Editing a minibinder against a DUF4143 domain

The surface this binder covers is mostly helical, with tyrosines and aliphatic side chains bordered by lysines and arginines, and it includes a short loop between two helices. It belongs to a DUF4143 domain-containing protein from Bacillaceae. All structures and binding outcomes here come from computer prediction, and none has been measured.

Target sequence: MNRGYAGFYKGHYLRSSYEYAYAKYLDFYSIQWTYEEKVFDLGYKLYKPDFFFYDKDNKLEKIVEIKSRNKEAKDNARKSLNTIEEKYNIKCELISYEELLKIYNELPFSCYGLQKVLQNKKC

Starting binder: SLKELEKKRDRAFARFMAKDDEFYDFARSPQGGNLKRLMELFSRAVRAHENFKRAYKEVERAENQ

Backbone model:
């Protein structure tokens, strides 16, 4: 049961365990991110990517979509991301399950997660 | 086989994620001020992470032979 995470993620419940894993990685490295913040009109559909990243000048620099191992879902996401790259000149990245496993293999064992929990605790 | 090693890796990753969730859920609960229990859950998540890394490396080695 996800009893405490709403406040931790600004009231947002991430839509999959893969997105949750990626968000935790970003937080470990103190990378600033927003989630499902914009909808893009691609012409043939409306598309809402997962993660958004801004540069120091507050310009949208990169978008990341997290997808499972399902080939059709990955192919559809890649097509959507390619359209965004062409229309808006924004870097887009598709991160699959295998890439998440590599990220977590490289992640050090971390007191950072404990420290963040204790800092955010209110009771 | 490689398939069996991959399944072991996938199970270890899922177990790590579950332990990490259990740790965070406890920390945010009314009982989250119990530091002894909190540290116990954190240690379990760390060990599950270690187990995942070992399983991941077993797959990596099998792929590279």
């Amino acid at each position: 049961m996800n009893r405490g995470y709403a406040g931790f993620y600004k009231g947002h419940y991430l839509r999959s365990s893969y997105e949750y894993a990626y968000a935790k990685y970003l937080d470990f490295y103190s990378i600033q991110w927003t989630y499902e913040e914009k909808v893009f009109d691609l012409g043939y559909k409306l598309y809402k990517p997962d993660f958004f990243f801004y540069d120091k000048d507050n310009k949208l620099e990169k978008i990341v979509e997290i997808k499972s191992r399902n080939k059709e879902a990955k192919d559809n996401a890649r097509k959507s991301l390619n359209t965004i790259e062409e229309k808006y000149n924004i870097k887009c990245e598709l991160i699959s399950y295998e890439e998440l496993l590599k990220i977590y293999n490289e992640l050090p064992f971390s007191c950072y997660g404990l420290q963040k929990v204790l800092q955010n605790k209110k009771c | 086989s490689l398939k069996e090693l991959e399944k072991k890796r996938d199970r270890a990753f899922a177990r790590f994620m579950a332990k990490d969730d259990e740790f965070y859920d406890f920390a945010r609960s009314p009982q989250g001020g119990n530091l002894k229990r909190l540290m116990e859950l954190f240690s379990r998540a760390v060990r599950a992470h270690e187990n995942f890394k070992r399983a991941y490396k077993e797959v990596e080695r099998a792929e590279n032979q």

The binder has 65 residues in two helices. The first lies across target Y20, A21, K24, Y97, L101, Y104 and V117, while the second follows the target from L101 to L114. Each round makes one edit to the template, the best design so far.

Round 1 makes D21E in the first helix, which is predicted to strengthen binding. Aspartate hydrogen-bonds to target Y20 and rests against it. Glutamate gives up the bond but lies against both Y20 and Y5, so its extra reach may be the benefit. D21E enters the template.

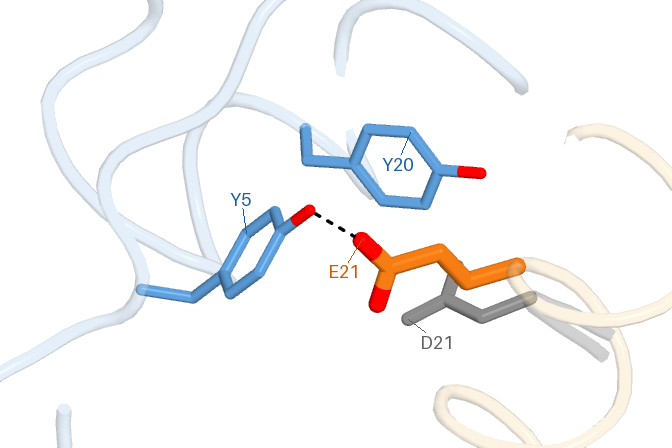
D21E beside target Y5 and Y20, with the old side chain gray, the new one orange and target residues blue. In every panel, a dashed line is a polar contact in that particular model; the discussion ignores those that don't recur across predictions.

Round 2 tries H49F in the second helix, and affinity is expected to fall sharply. Histidine hydrogen-bonds to the backbone of target Y104 and touches F109. With phenylalanine, the model cannot place the binder reliably, plausibly because the new ring has no hydrogen-bond donor. H49 stays.

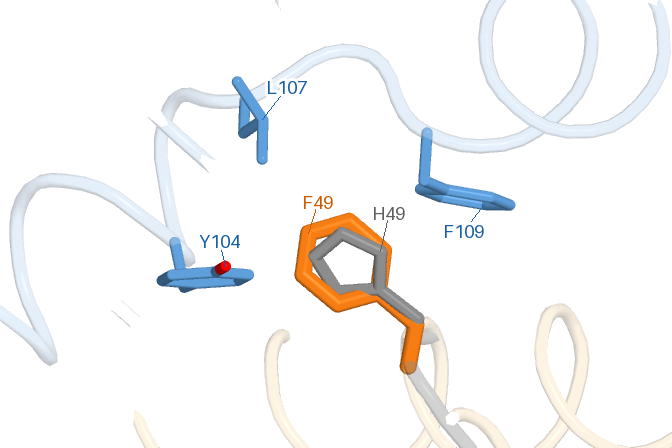
H49F laid onto the template's pose, with target Y104, L107 and F109.

In round 3, F52H is predicted to be very harmful. F52, in the second helix, sits against target L101, Y104 and N105, and the variant has no dependable binding geometry. A smaller, more polar ring probably suits this largely nonpolar patch poorly. The template keeps F52.

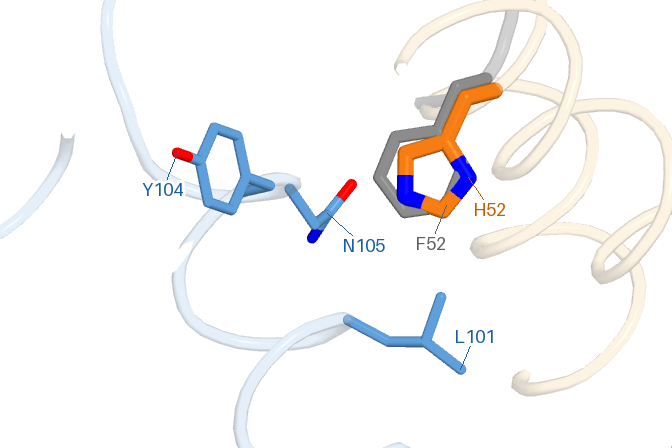
F52H with target L101, Y104 and N105.

Round 4 brings Y56W, one turn further on, and is predicted to weaken binding. Both rings contact target L101, K102 and N105. Elsewhere, backbone hydrogen bonds from binder G32 to target K121 and from binder K53 to target N105 disappear, suggesting that the larger ring shifts the fit. Y56 remains.

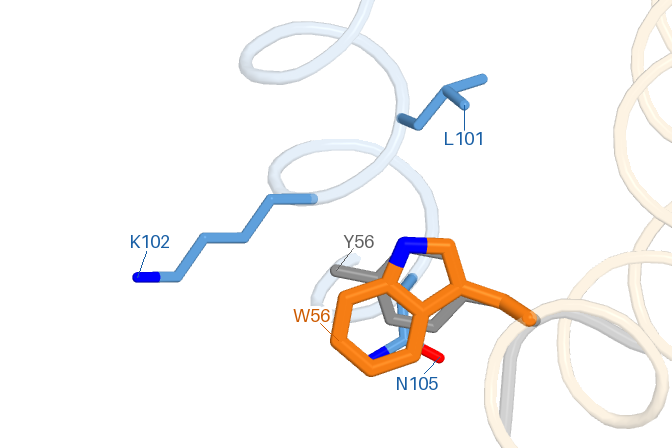
Y56W with target L101, K102 and N105.

H49R, in round 5, is expected to reduce affinity. Arginine trades the bond to the target's Y104 backbone for one to the L107 backbone and lies along F109 and S110. The binder's first helix shifts toward target S17, Y18 and A21, while its D10 and F13 lose Y97. Being a donor may explain why arginine fares less badly than phenylalanine, but it seems too long to stand in for histidine. The edit is dropped.

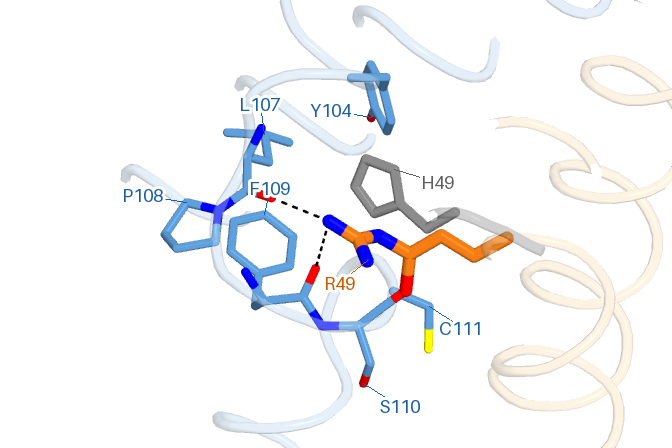
H49R with target Y104 and L107 through C111.

Round 6 introduces D10M in the first helix, a change predicted to be harmful. Aspartate forms a salt bridge with target R69 and both touches and hydrogen-bonds to Y97. Uncharged methionine only grazes Y97, and binder F13 loses that residue too. The carboxylate appears to anchor this end of the helix, and D10 is retained.

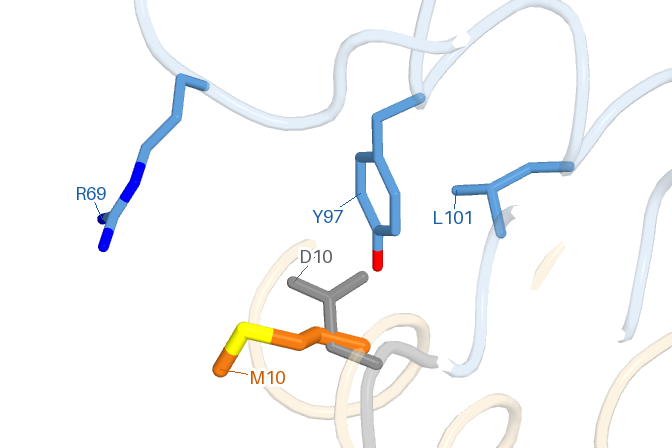
D10M with target R69, Y97 and L101.

Round 7, R28W, is predicted to leave binding about the same. Late in the first helix, arginine only brushes target F8, whereas tryptophan leans on K116. Binder F23 meanwhile exchanges target V117 for G113. A new contact at the rim evidently need not be a gain, and the template is unchanged.

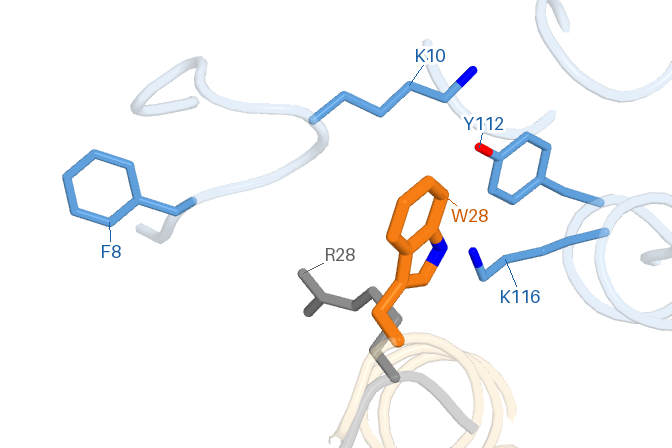
R28W with target F8, K10, Y112 and K116.

With H49W in round 8, binding is predicted to weaken greatly. No trustworthy arrangement replaces the one in which histidine meets target Y104 and F109. Tryptophan does have a donor, so the three substitutions together suggest that this site needs one held in a compact side chain. H49 is kept.

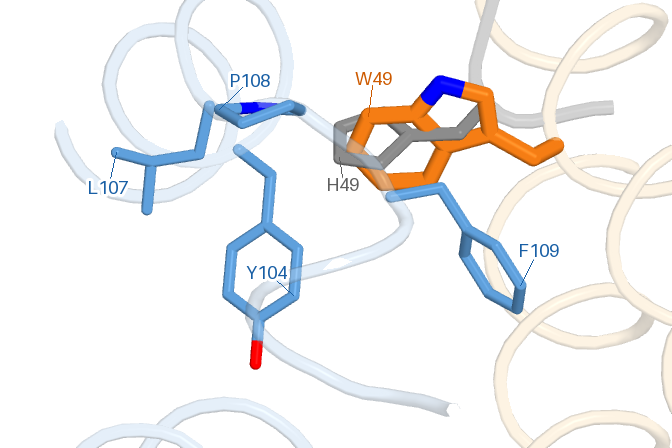
H49W with target Y104, L107, P108 and F109.

Round 9 tests K53L in the second helix, and a large loss of affinity is expected. Lysine lies against target N105 and F109 and hydrogen-bonds to the backbones of N105 and L107. The leucine variant's placement is uncertain, perhaps because a hydrocarbon cannot satisfy backbone carbonyls. K53 stays.

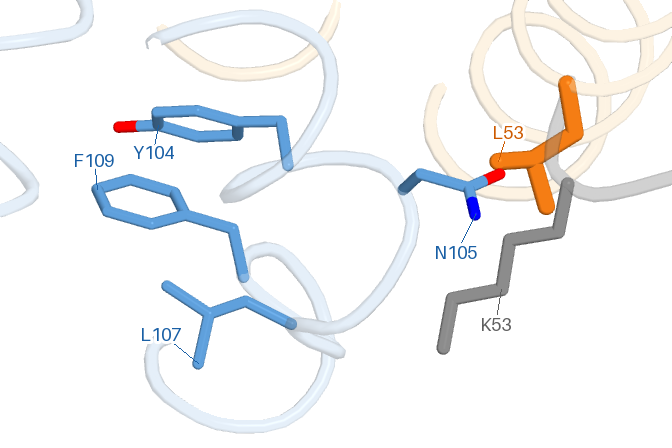
K53L with target Y104, N105, L107 and F109.

D10W, the edit of round 10, is predicted to weaken binding. Tryptophan rests on target Y97 but makes neither the hydrogen bond to it nor the salt bridge to R69, and binder F13 again loses Y97. As with methionine, nonpolar bulk seems a poor exchange for the acid. The template keeps D10.

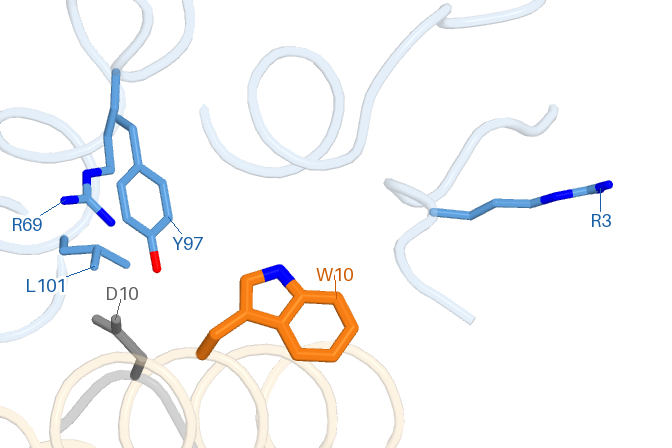
D10W with target R3, R69, Y97 and L101.

In round 11, F23Y in the first helix is predicted to be harmless, though no help. Phenylalanine contacts target L114 and V117. Tyrosine keeps V117 and hydrogen-bonds to the Y112 backbone, but both it and binder F42 lose L114. The gain and losses may cancel, and F23 remains.

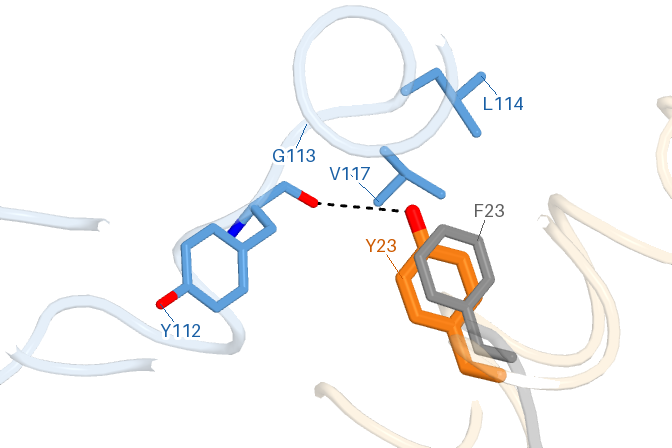
F23Y with target Y112, G113, L114 and V117.

Round 12 makes F13Y, also in the first helix, and is expected to reduce affinity severely. F13 nestles among target Y97, L101 and Y104, and with tyrosine the model finds no convincing complex. This pocket may have neither room nor a partner for a hydroxyl. The edit is discarded.

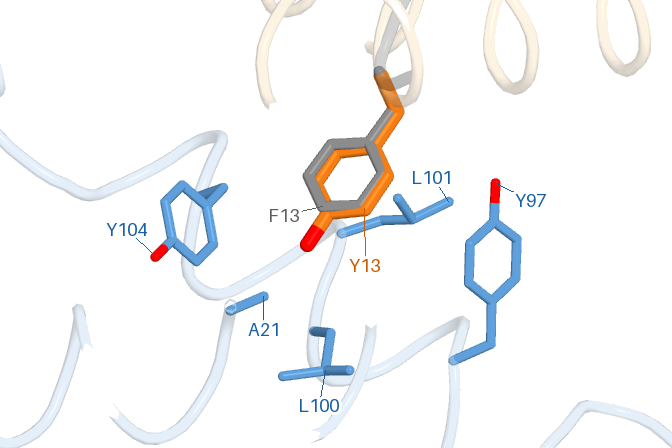
F13Y laid onto the template's pose, with target A21, Y97, L100, L101 and Y104.

For A27V, in round 13, the prediction is essentially no change in binding. Alanine, late in the first helix, only skims target V117 and K121, and valine makes no consistent contact. Binder F23 loses V117 and binder G32 loses its bond to K121, suggesting that this edge contributes little. A27 stays.

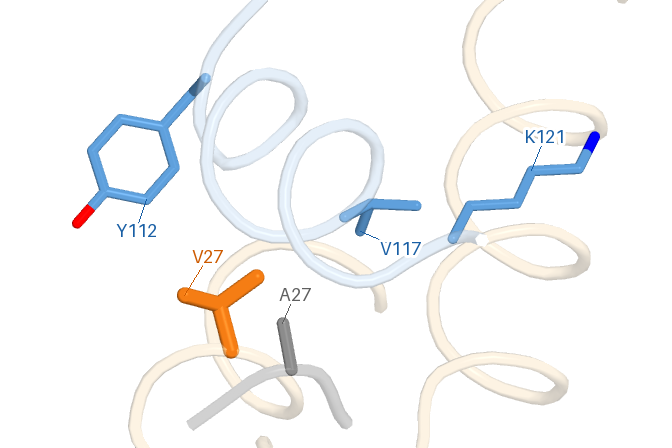
A27V with target Y112, V117 and K121.

Round 14 makes F42S in the second helix, which is predicted to be neutral. Phenylalanine covers target S110 and L114, while serine touches only L114. Binder M39 loses L114 and binder F23 gains G113. The large ring appears dispensable, but with nothing gained the template keeps it.

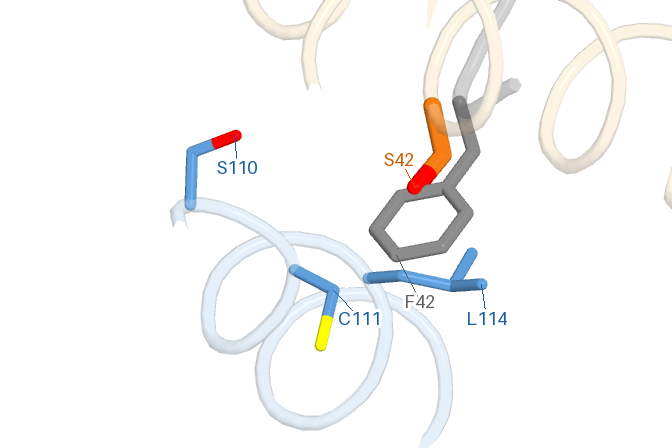
F42S with target S110, C111 and L114.

K53I, in round 15, is predicted to weaken binding drastically. The model cannot settle on a complex without the lysine that meets target N105, L107 and F109. Like leucine, isoleucine is shorter, branched and uncharged, so the site probably favors a long side chain with a polar tip. K53 is retained.

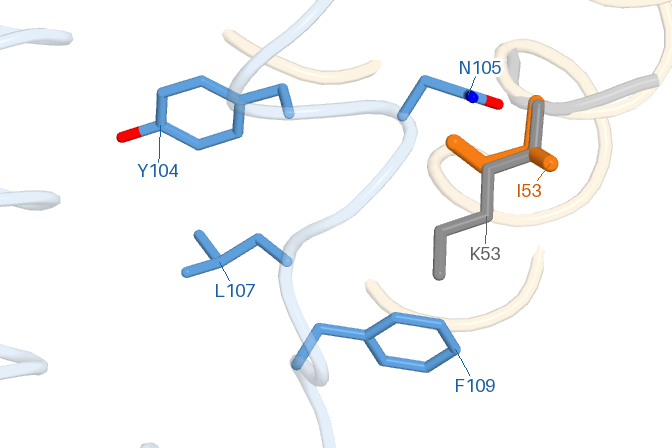
K53I laid onto the template's pose, with target Y104, N105, L107 and F109.

Round 16 tries K57L, further along the second helix, and it is predicted to be very harmful. Both side chains make only glancing contact with target N105. Other contacts shift, with binder F13 trading target Y97 for A21 and binder E50 losing F109, but these do not explain so large an effect. K57 remains.

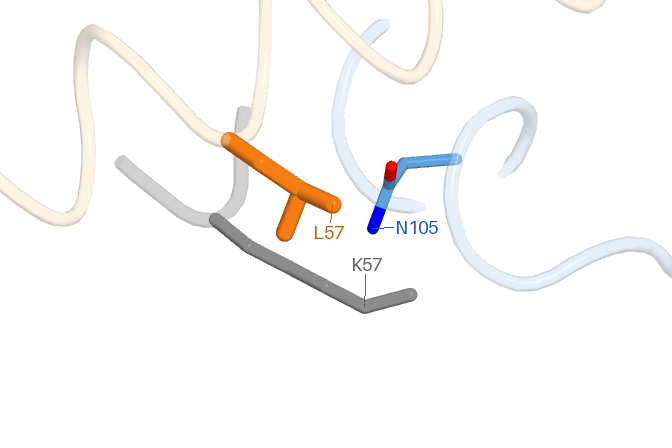
K57L with target N105.

In round 17, R9K in the first helix is expected to enhance affinity. Both residues rest against target L101, but arginine puts its positive charge close to target R69, and lysine does not. Reduced repulsion is a plausible cause. Binder F13, F16 and M17 also gain target A21, F109 and Y104, respectively. Binder E50 loses F109 and binder K53 loses its backbone hydrogen bonds, so those bonds alone cannot account for K53's importance. R9K enters the template.

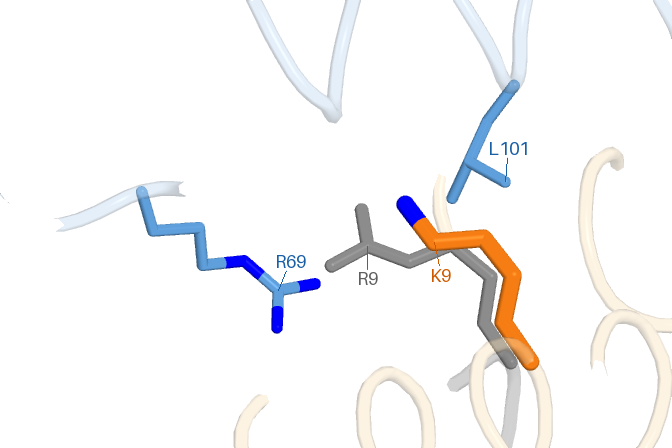
R9K with target R69 and L101.

The best design carries D21E and R9K and is predicted to bind much more strongly than the starting one. Its interface is modelled with confidence and includes a salt bridge from binder E21 to target R3.

Final binder: SLKELEKKKDRAFARFMAKDEEFYDFARSPQGGNLKRLMELFSRAVRAHENFKRAYKEVERAENQ

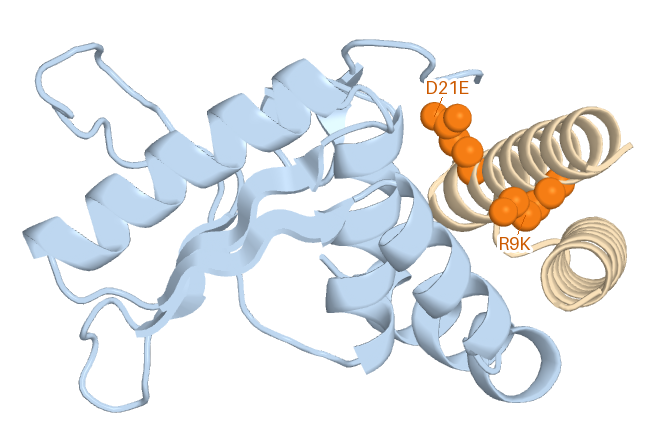
The final complex, with the target pale blue, the binder pale orange and the edited side chains K9 and E21 as orange spheres.

The predictions favor a binder that covers target Y97, L101, Y104 and N105 with closely fitted rings: phenylalanine at binder positions 13 and 52, and tyrosine at 56. They favor histidine at binder position 49 to meet the target's Y104 backbone, and lysine at 53 beside target N105. Among the other charged binder positions, they prefer aspartate at 10 for target R69 and Y97, glutamate at 21 near target Y20 and R3, lysine over arginine at 9 and, for unclear reasons, lysine over leucine at 57.

The changes to avoid, by these predictions, are more polar rings at binder positions 13 and 52, larger side chains at 49 and 56, and hydrophobic replacements at 10 and 53. Binder positions 23, 27, 28 and 42, around target S110 to K121, tolerate the substitutions tried but show no predicted gain from them.